# Nanobody variants against a putative ATP-dependent zinc protease domain-containing protein

Target sequence: MEERLVIGLVEKVLLENGKEYYAKVDTGADSSSIDKNLVDKLGEKEIISHKMIRSALGRHRRAAILLEIEFKGKKFLEKFTISDRSNLKFKILVGKDILQKEKFLIDPCIERKI

Starting nanobody, numbered sequentially along the chain: QVQLQESGGGLVQAGGSLRLSCAASGTTLPILLMGWYRQAPGKEREFVAAITDRGNEFYADSVKGRFTISRDNAKNTVYLQMNSLKPEDTAVYYCAVRLRSEGLFSRERYWGQGTQVTVSS

A model of the two together, with the target as the first chain:
Amino acid sequence: MEERLVIGLVEKVLLENGKEYYAKVDTGADSSSIDKNLVDKLGEKEIISHKMIRSALGRHRRAAILLEIEFKGKKFLEKFTISDRSNLKFKILVGKDILQKEKFLIDPCIERKI
Amino acid sequence: QVQLQESGGGLVQAGGSLRLSCAASGTTLPILLMGWYRQAPGKEREFVAAITDRGNEFYADSVKGRFTISRDNAKNTVYLQMNSLKPEDTAVYYCAVRLRSEGLFSRERYWGQGTQVTVSS
């Protein structure tokens, strides 16, 4: 029987630099993302994919990395797209790709303060 | 110490196929991630493909649909099947692996020496 981890709307995660960060859990986001400036503070990362996005400025790529995170005593290796989250409260977003892959159960009642 | 042995590079005509292999040895730790990077002359090393010990596959957009990564956990070997090759795929291809850590995060990545792939028009 597969045991599914229960998570809240915000989770504290440990990153490779030994520091803890709060991640926003967002069932409305297709992709998980991490702030560019936070990535620059981490060690060597596998840049693993890009999506080509056409805009008024031409063709652009959104880079993604594989990043090991730890929370609730377990380690996870997950894909995050790199984005500019410098003006956002949460530098890490956990979206549907991770939520579905790991089959997390979400209890919106377990996170009430940040 | 971890040793990576790459094979399967060479010269091929555009539209052709090659299969790269990389065998990892010298560790009793499980290998979390096995993958391939490439570097063309005058360019930065770029990601090609990777596969986790759970079988999750990741590809650069430039190779998706043409390249297929696989691994044999019993042999600690990763394979890259490269189909529909183009001249822009010409590069030195490097195998890379990342071990699982028991206590701390897996921070070290080990590299092979590289194998040349040349695709002629």

Every structure and every gain or loss of binding described here was computed, not measured.

## 1. F105Y and S106A

In the computational screen, F105Y with S106A was predicted to weaken binding. In the binder's CDR3, F105 had nestled among target L14, L15, E16, E68, I69 and E70, while S106 hydrogen-bonded to the backbone of target E68. The variant could not be placed reliably. Burying tyrosine's hydroxyl or removing serine's may have been costly. The starting design remained the baseline.

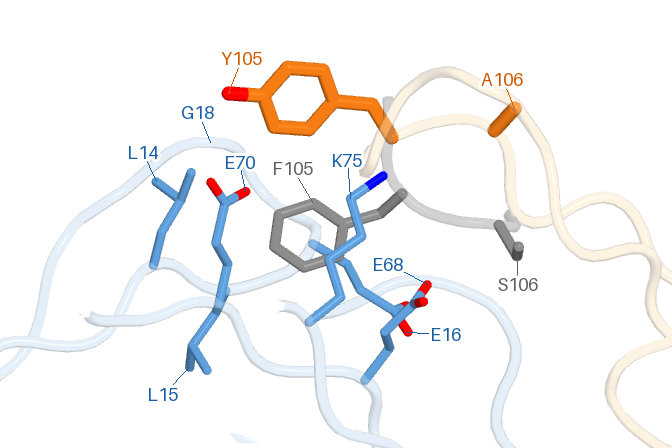
F105Y and S106A laid onto the earlier pose near target L14, L15, E16, E68, E70 and K75, with old side chains gray, new ones orange and target residues blue. The close-ups each come from a single predicted structure, whose polar contacts are dashed; the discussion ignores those that don't recur across predictions.

## 2. N56D

Predicted affinity after N56D improved. The CDR2 asparagine had only grazed target K101, whereas aspartate rested against it and formed a salt bridge. Adding a negative charge with almost no change in size apparently gained more from the lysine than it lost to nearby target E102. This variant became the baseline.

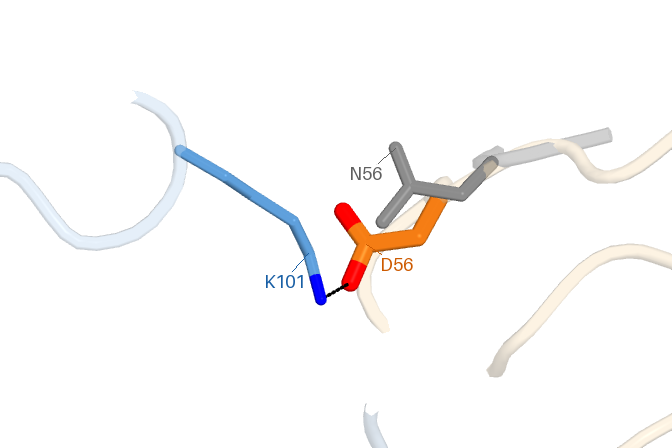
N56D beside target K101.

## 3. L33G, R98P and E108F

With L33G, R98P and E108F, modelled affinity fell sharply. In CDR1, L33 had leaned on target E46 and L66, but glycine merely brushed target L77. In CDR3, proline lost R98's salt bridges to target E16 and E46, and position 108 made no lasting contact as either residue.

The binder shifted, and its F105 left target L15 and E16. Losing both a hydrophobic side chain and a charged anchor plausibly loosened the fit. The baseline was kept.

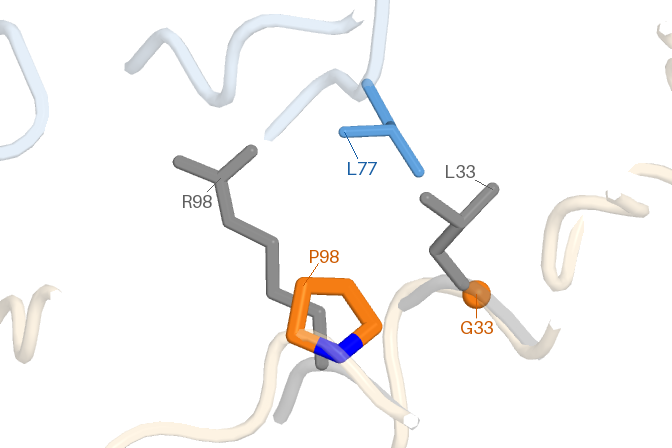
R98P and L33G with target L77, the old binder laid onto the new pose.

## 4. D56K, R98I and E108W

D56K, R98I and E108W probably left the binder holding the target far less tightly, and the model found no dependable placement. D56K put a positive charge where the binder had paired with target K101, and R98I removed the charge that had engaged target E16 and E46. Either could have hurt, as could tryptophan's bulk at the previously uninvolved position 108. None was retained.

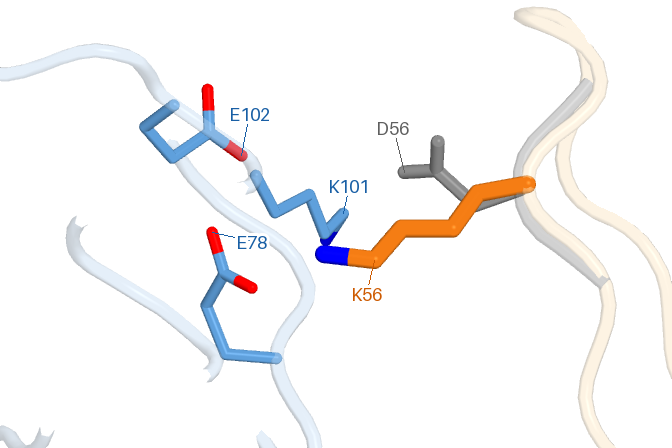
D56K laid onto the earlier pose near target E78, K101 and E102.

## 5. R54K

R54K was predicted to weaken binding. The CDR2 arginine had formed a salt bridge with target E102, but lysine only skimmed E102 and target K75. Binder R100 also came near the like-charged target K75. Positive charge alone was evidently insufficient at 54, suggesting that arginine's longer reach and broad guanidinium group mattered. The baseline kept R54.

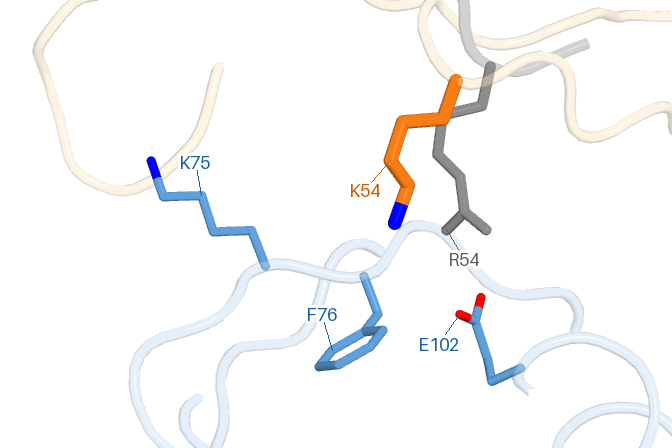
R54K with target K75, F76 and E102.

## 6. T52D, S101F and F105L

Computed affinity after T52D, S101F and F105L improved. In CDR2, D52 settled against target L77, which threonine had hardly reached, although chemistry offers no obvious reason to prefer an acid there. In CDR3, F101 hydrogen-bonded to the backbone of target K75, where serine had made no stable contact. Since phenylalanine's side chain cannot form that bond, the loop's main chain presumably did. L105 kept phenylalanine's neighbors and added target K75.

Elsewhere, binder L32 gained target E68, while binder F58 lost target I48. No mutation could be credited alone, and all three entered the baseline.

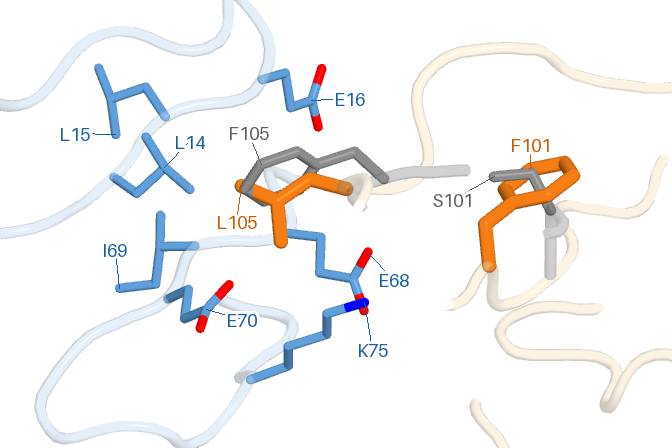
F105L and S101F with target L14, L15, E16, E68, I69, E70 and K75.

## 7. L33F, R98W and L105H

With L33F, R98W and L105H, predicted affinity dropped steeply, and no trustworthy binding arrangement emerged. Binder L33 had touched target L66 and L77, and binder R98 had engaged target E16 and the backbone of L66. Larger rings may have crowded both sites, while histidine brought polarity to the patch around target L14, L15 and I69 that binder L105 had covered. The baseline stood.

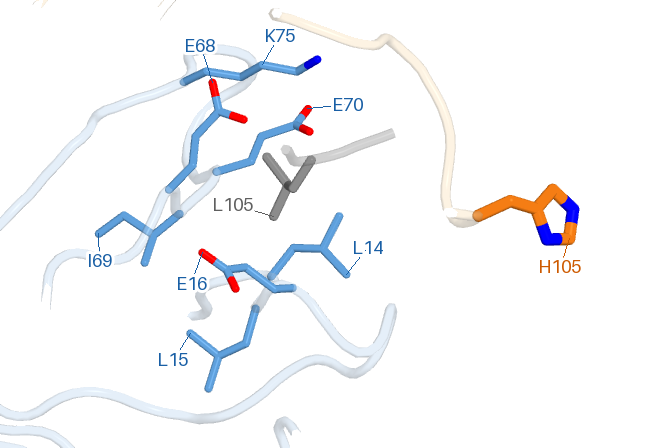
L105H laid onto the earlier pose near target L14, L15, E16, E68, I69, E70 and K75.

## 8. L104R

L104R probably left the binder holding the target less tightly. In CDR3, L104 had hydrogen-bonded to the backbone of target K75, which arginine scarcely reached. Binder L32 also lost target E68 and L77, and binder L33 lost target L66. Leucine bonds through its main chain, so the new side chain likely displaced the loop, perhaps through repulsion from the target lysine. L104 was kept.

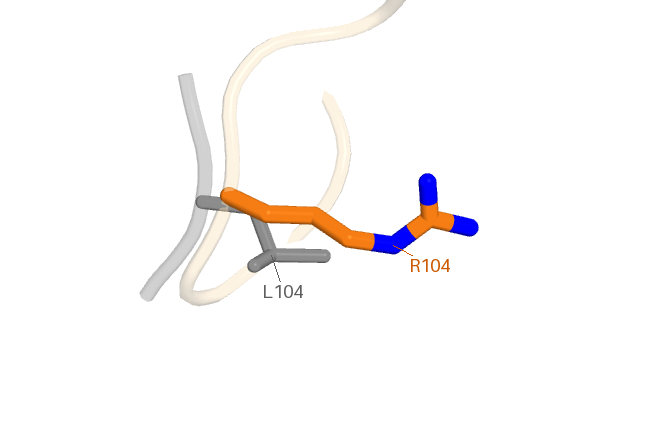
L104R, with no target residue close enough to be drawn.

## 9. R100D and R107Y

The screen predicted that R100D with R107Y would greatly weaken binding, and it could not settle on a placement. In CDR3, R100 had formed a salt bridge with target E68, and R107 had lain against target E16. Reversing one positive charge and removing another probably suited this acidic surface poorly. The baseline kept both arginines.

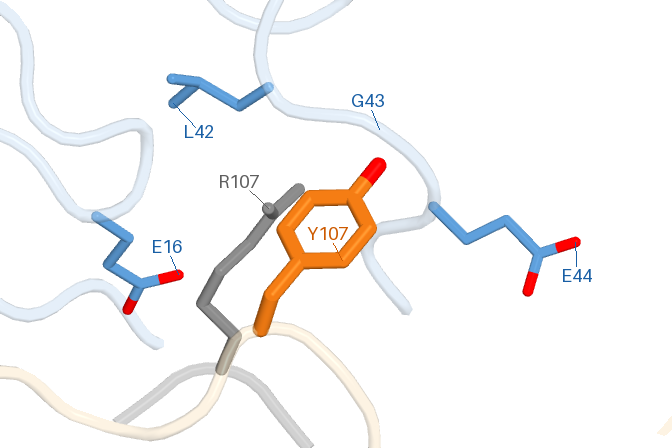
R107Y with target E16, L42, G43 and E44.

## 10. D56L and L104F

Modelled affinity after D56L and L104F was greatly reduced. Binder L56 still touched target K101 but could not form the salt bridge. Binder F104 lost leucine's bond to the target K75 backbone and spread over target L14, L15, E16, E68, E70 and K75, the patch binder L105 had occupied in the baseline. This suggested a rearranged CDR3. Binder L32 and L33 lost contacts too, and the variant was dropped.

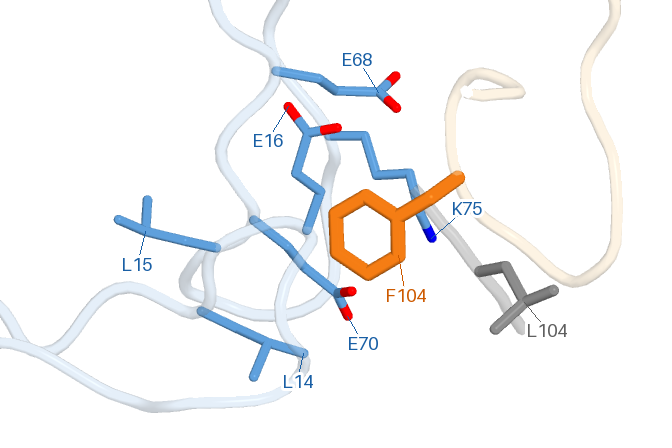
L104F with target L14, L15, E16, E68, E70 and K75.

## 11. F58Y and L105F

With F58Y and L105F, predicted affinity rose. In CDR2, F58 had touched only target L66. Tyrosine also reached target I48 and K79 and hydrogen-bonded to target K101, presumably through its hydroxyl. The restored binder F105 had the same neighbors as leucine, though its ring may have filled the site more fully.

Binder L33 and framework F47 gained target E46, while L33 lost target L77. The contacts changed more at 58 than at 105, but neither mutation was tested alone. Both joined the baseline.

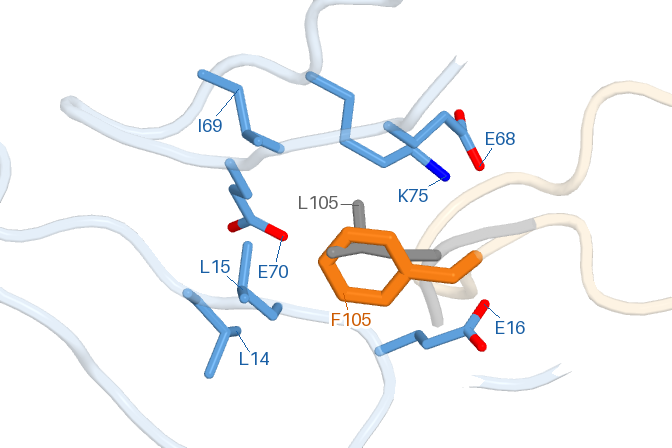
L105F with target L14, L15, E16, E68, I69, E70 and K75.

## 12. R98I and G103R

R98I with G103R probably left binding much weaker. Binder R98 had formed a salt bridge with target E46 and a hydrogen bond to the backbone of target E44, and isoleucine held no lasting contact. In CDR3, R103 lost even glycine's faint touch on target K75. Binder R100 and R107 gained salt bridges to target E68 and E16, respectively, which apparently did not compensate. The baseline was unchanged.

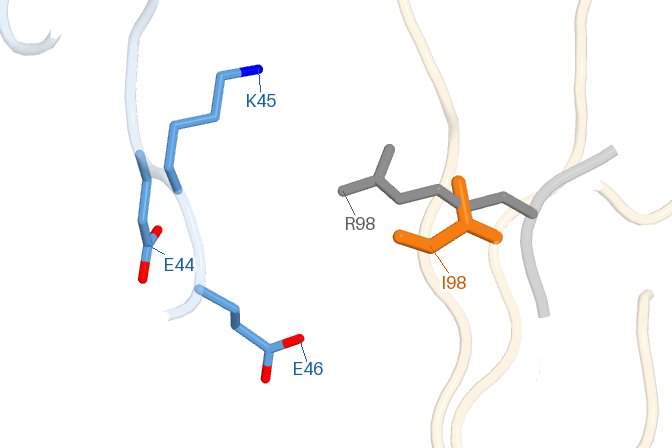
R98I with target E44, K45 and E46.

## 13. F105V

F105V was predicted to weaken binding severely. Phenylalanine had spanned target L14, L15, E16, E68, I69, E70 and K75, whereas valine reached only E68. Farther away, binder L33 and F47 lost target E46, and binder Y58 lost target K79. Valine is hydrophobic but was probably too short for a site that leucine and phenylalanine had both covered. F105 stayed.

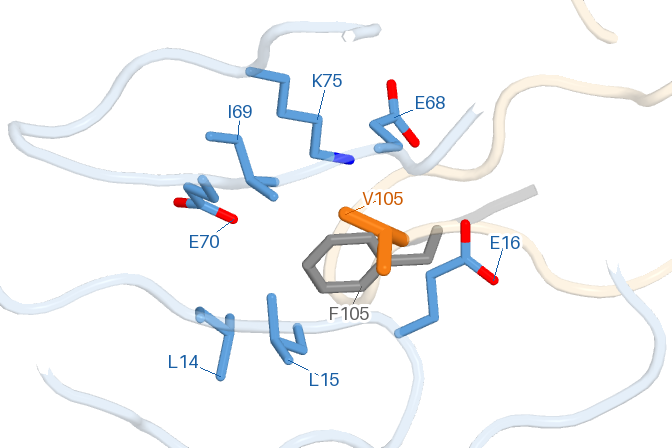
F105V with target L14, L15, E16, E68, I69, E70 and K75.

## 14. L32R and R54L

Computed affinity after L32R and R54L was much lower. In CDR1, L32 had rested on target E68 and L77. Arginine kept L77 and formed a salt bridge with E68, but binder L54 gave up the bridge to target E102 and only grazed target K101. The hydrogen bonds from binder Y58 to target K101 and from binder F101 to target K75 also vanished. The loss of R54 echoed variant 5, although L32R may have contributed. Neither mutation was kept.

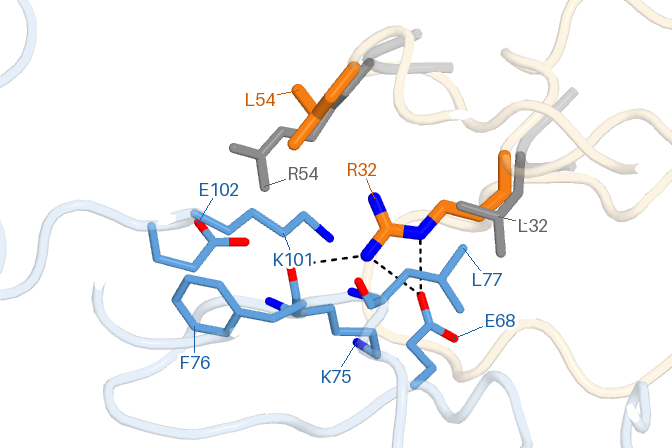
L32R and R54L with target E68, K75, F76, L77, K101 and E102.

## 15. L32F and D56L

With L32F and D56L, modelled affinity fell markedly. Binder F32 kept target L77 but lost target E68, and neighboring binder L33 came away from target E46 and L66, perhaps displaced by the ring. As in variant 10, binder L56 touched target K101 without aspartate's salt bridge. The baseline stood.

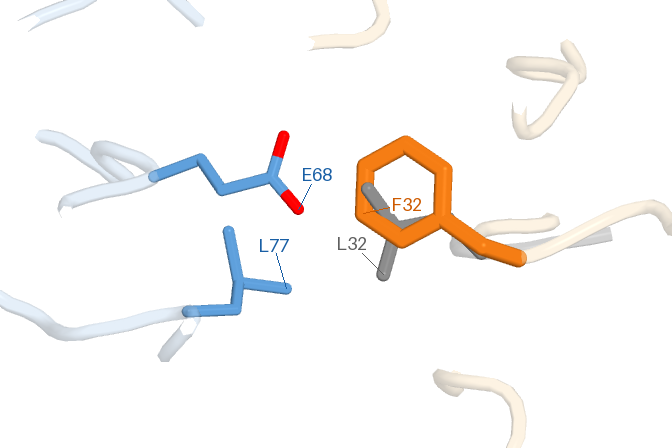
L32F with target E68 and L77.

## 16. L32R and Y59L

L32R with Y59L probably left the binder far less tightly bound. Binder R32 again paired with target E68, this time losing target L77. CDR2 position 59 only brushed target I48 as either residue, so its contacts explained little. Binder F47, Y58 and F101 lost interactions with target E46, K79 and K75, respectively. The new salt bridge apparently could not offset this wider loosening, and the baseline was retained.

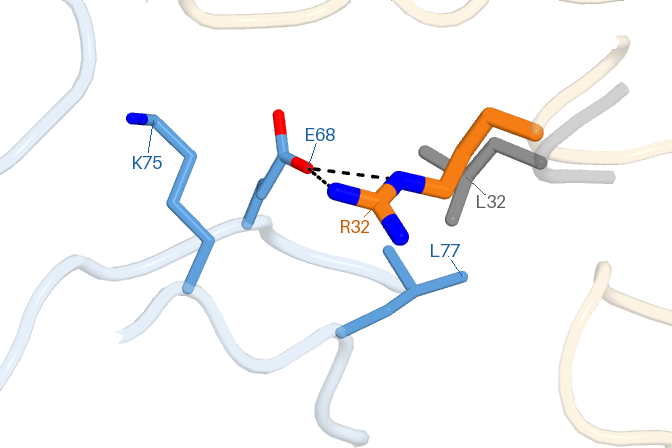
L32R with target E68, K75 and L77.

## The best design

Variant 11 was the best overall, with a confidently modelled interface and much stronger predicted binding than the start. It carried T52D, N56D, F58Y and S101F, with position 105 returned to phenylalanine.

Final sequence: QVQLQESGGGLVQAGGSLRLSCAASGTTLPILLMGWYRQAPGKEREFVAAIDDRGDEYYADSVKGRFTISRDNAKNTVYLQMNSLKPEDTAVYYCAVRLRFEGLFSRERYWGQGTQVTVSS

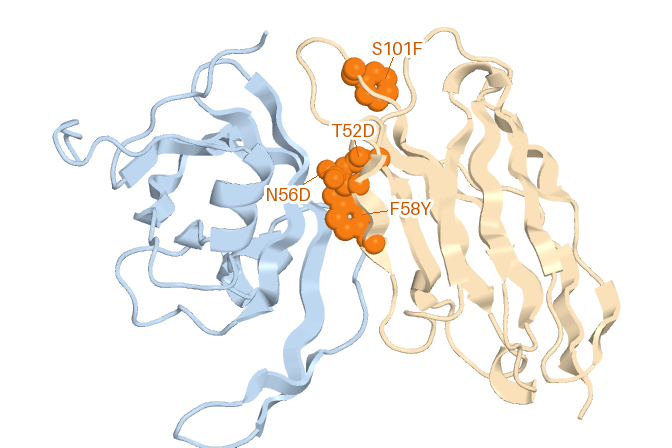
The final complex, with the target pale blue, the binder pale orange and the side chains that differ from the start as orange spheres.

## What this target wants

The predictions favored a large hydrophobic residue at binder position 105, phenylalanine or leucine, against the target strands around L14, L15 and I69. Valine fell short, and tyrosine and histidine appeared only in weaker combinations. Nearby, binder F101, L104 and S106 held CDR3 to the target backbone at K75 and E68, and arginine at 104 was disfavored.

In CDR2, the predictions favored matched charges at the target helix: aspartate at 56 for target K101, and arginine rather than lysine at 54 for target E102. Binder Y58 linked target K101 to the surface around I48 and L66, though its benefit, like those of D52 and F101, was seen only in combination.

Binder R98 and R109 engaged the acidic target loop at E44 and E46, while binder L32, L33, Y37 and F47 covered the surface from target E46 to L66 and L77. Every variant replacing L32, L33 or R98 was predicted to bind far more weakly, although each carried other mutations. Overall, the predictions favored keeping these residues, and disfavored removing matched charges or trading a snug hydrophobic fit for an extra salt bridge.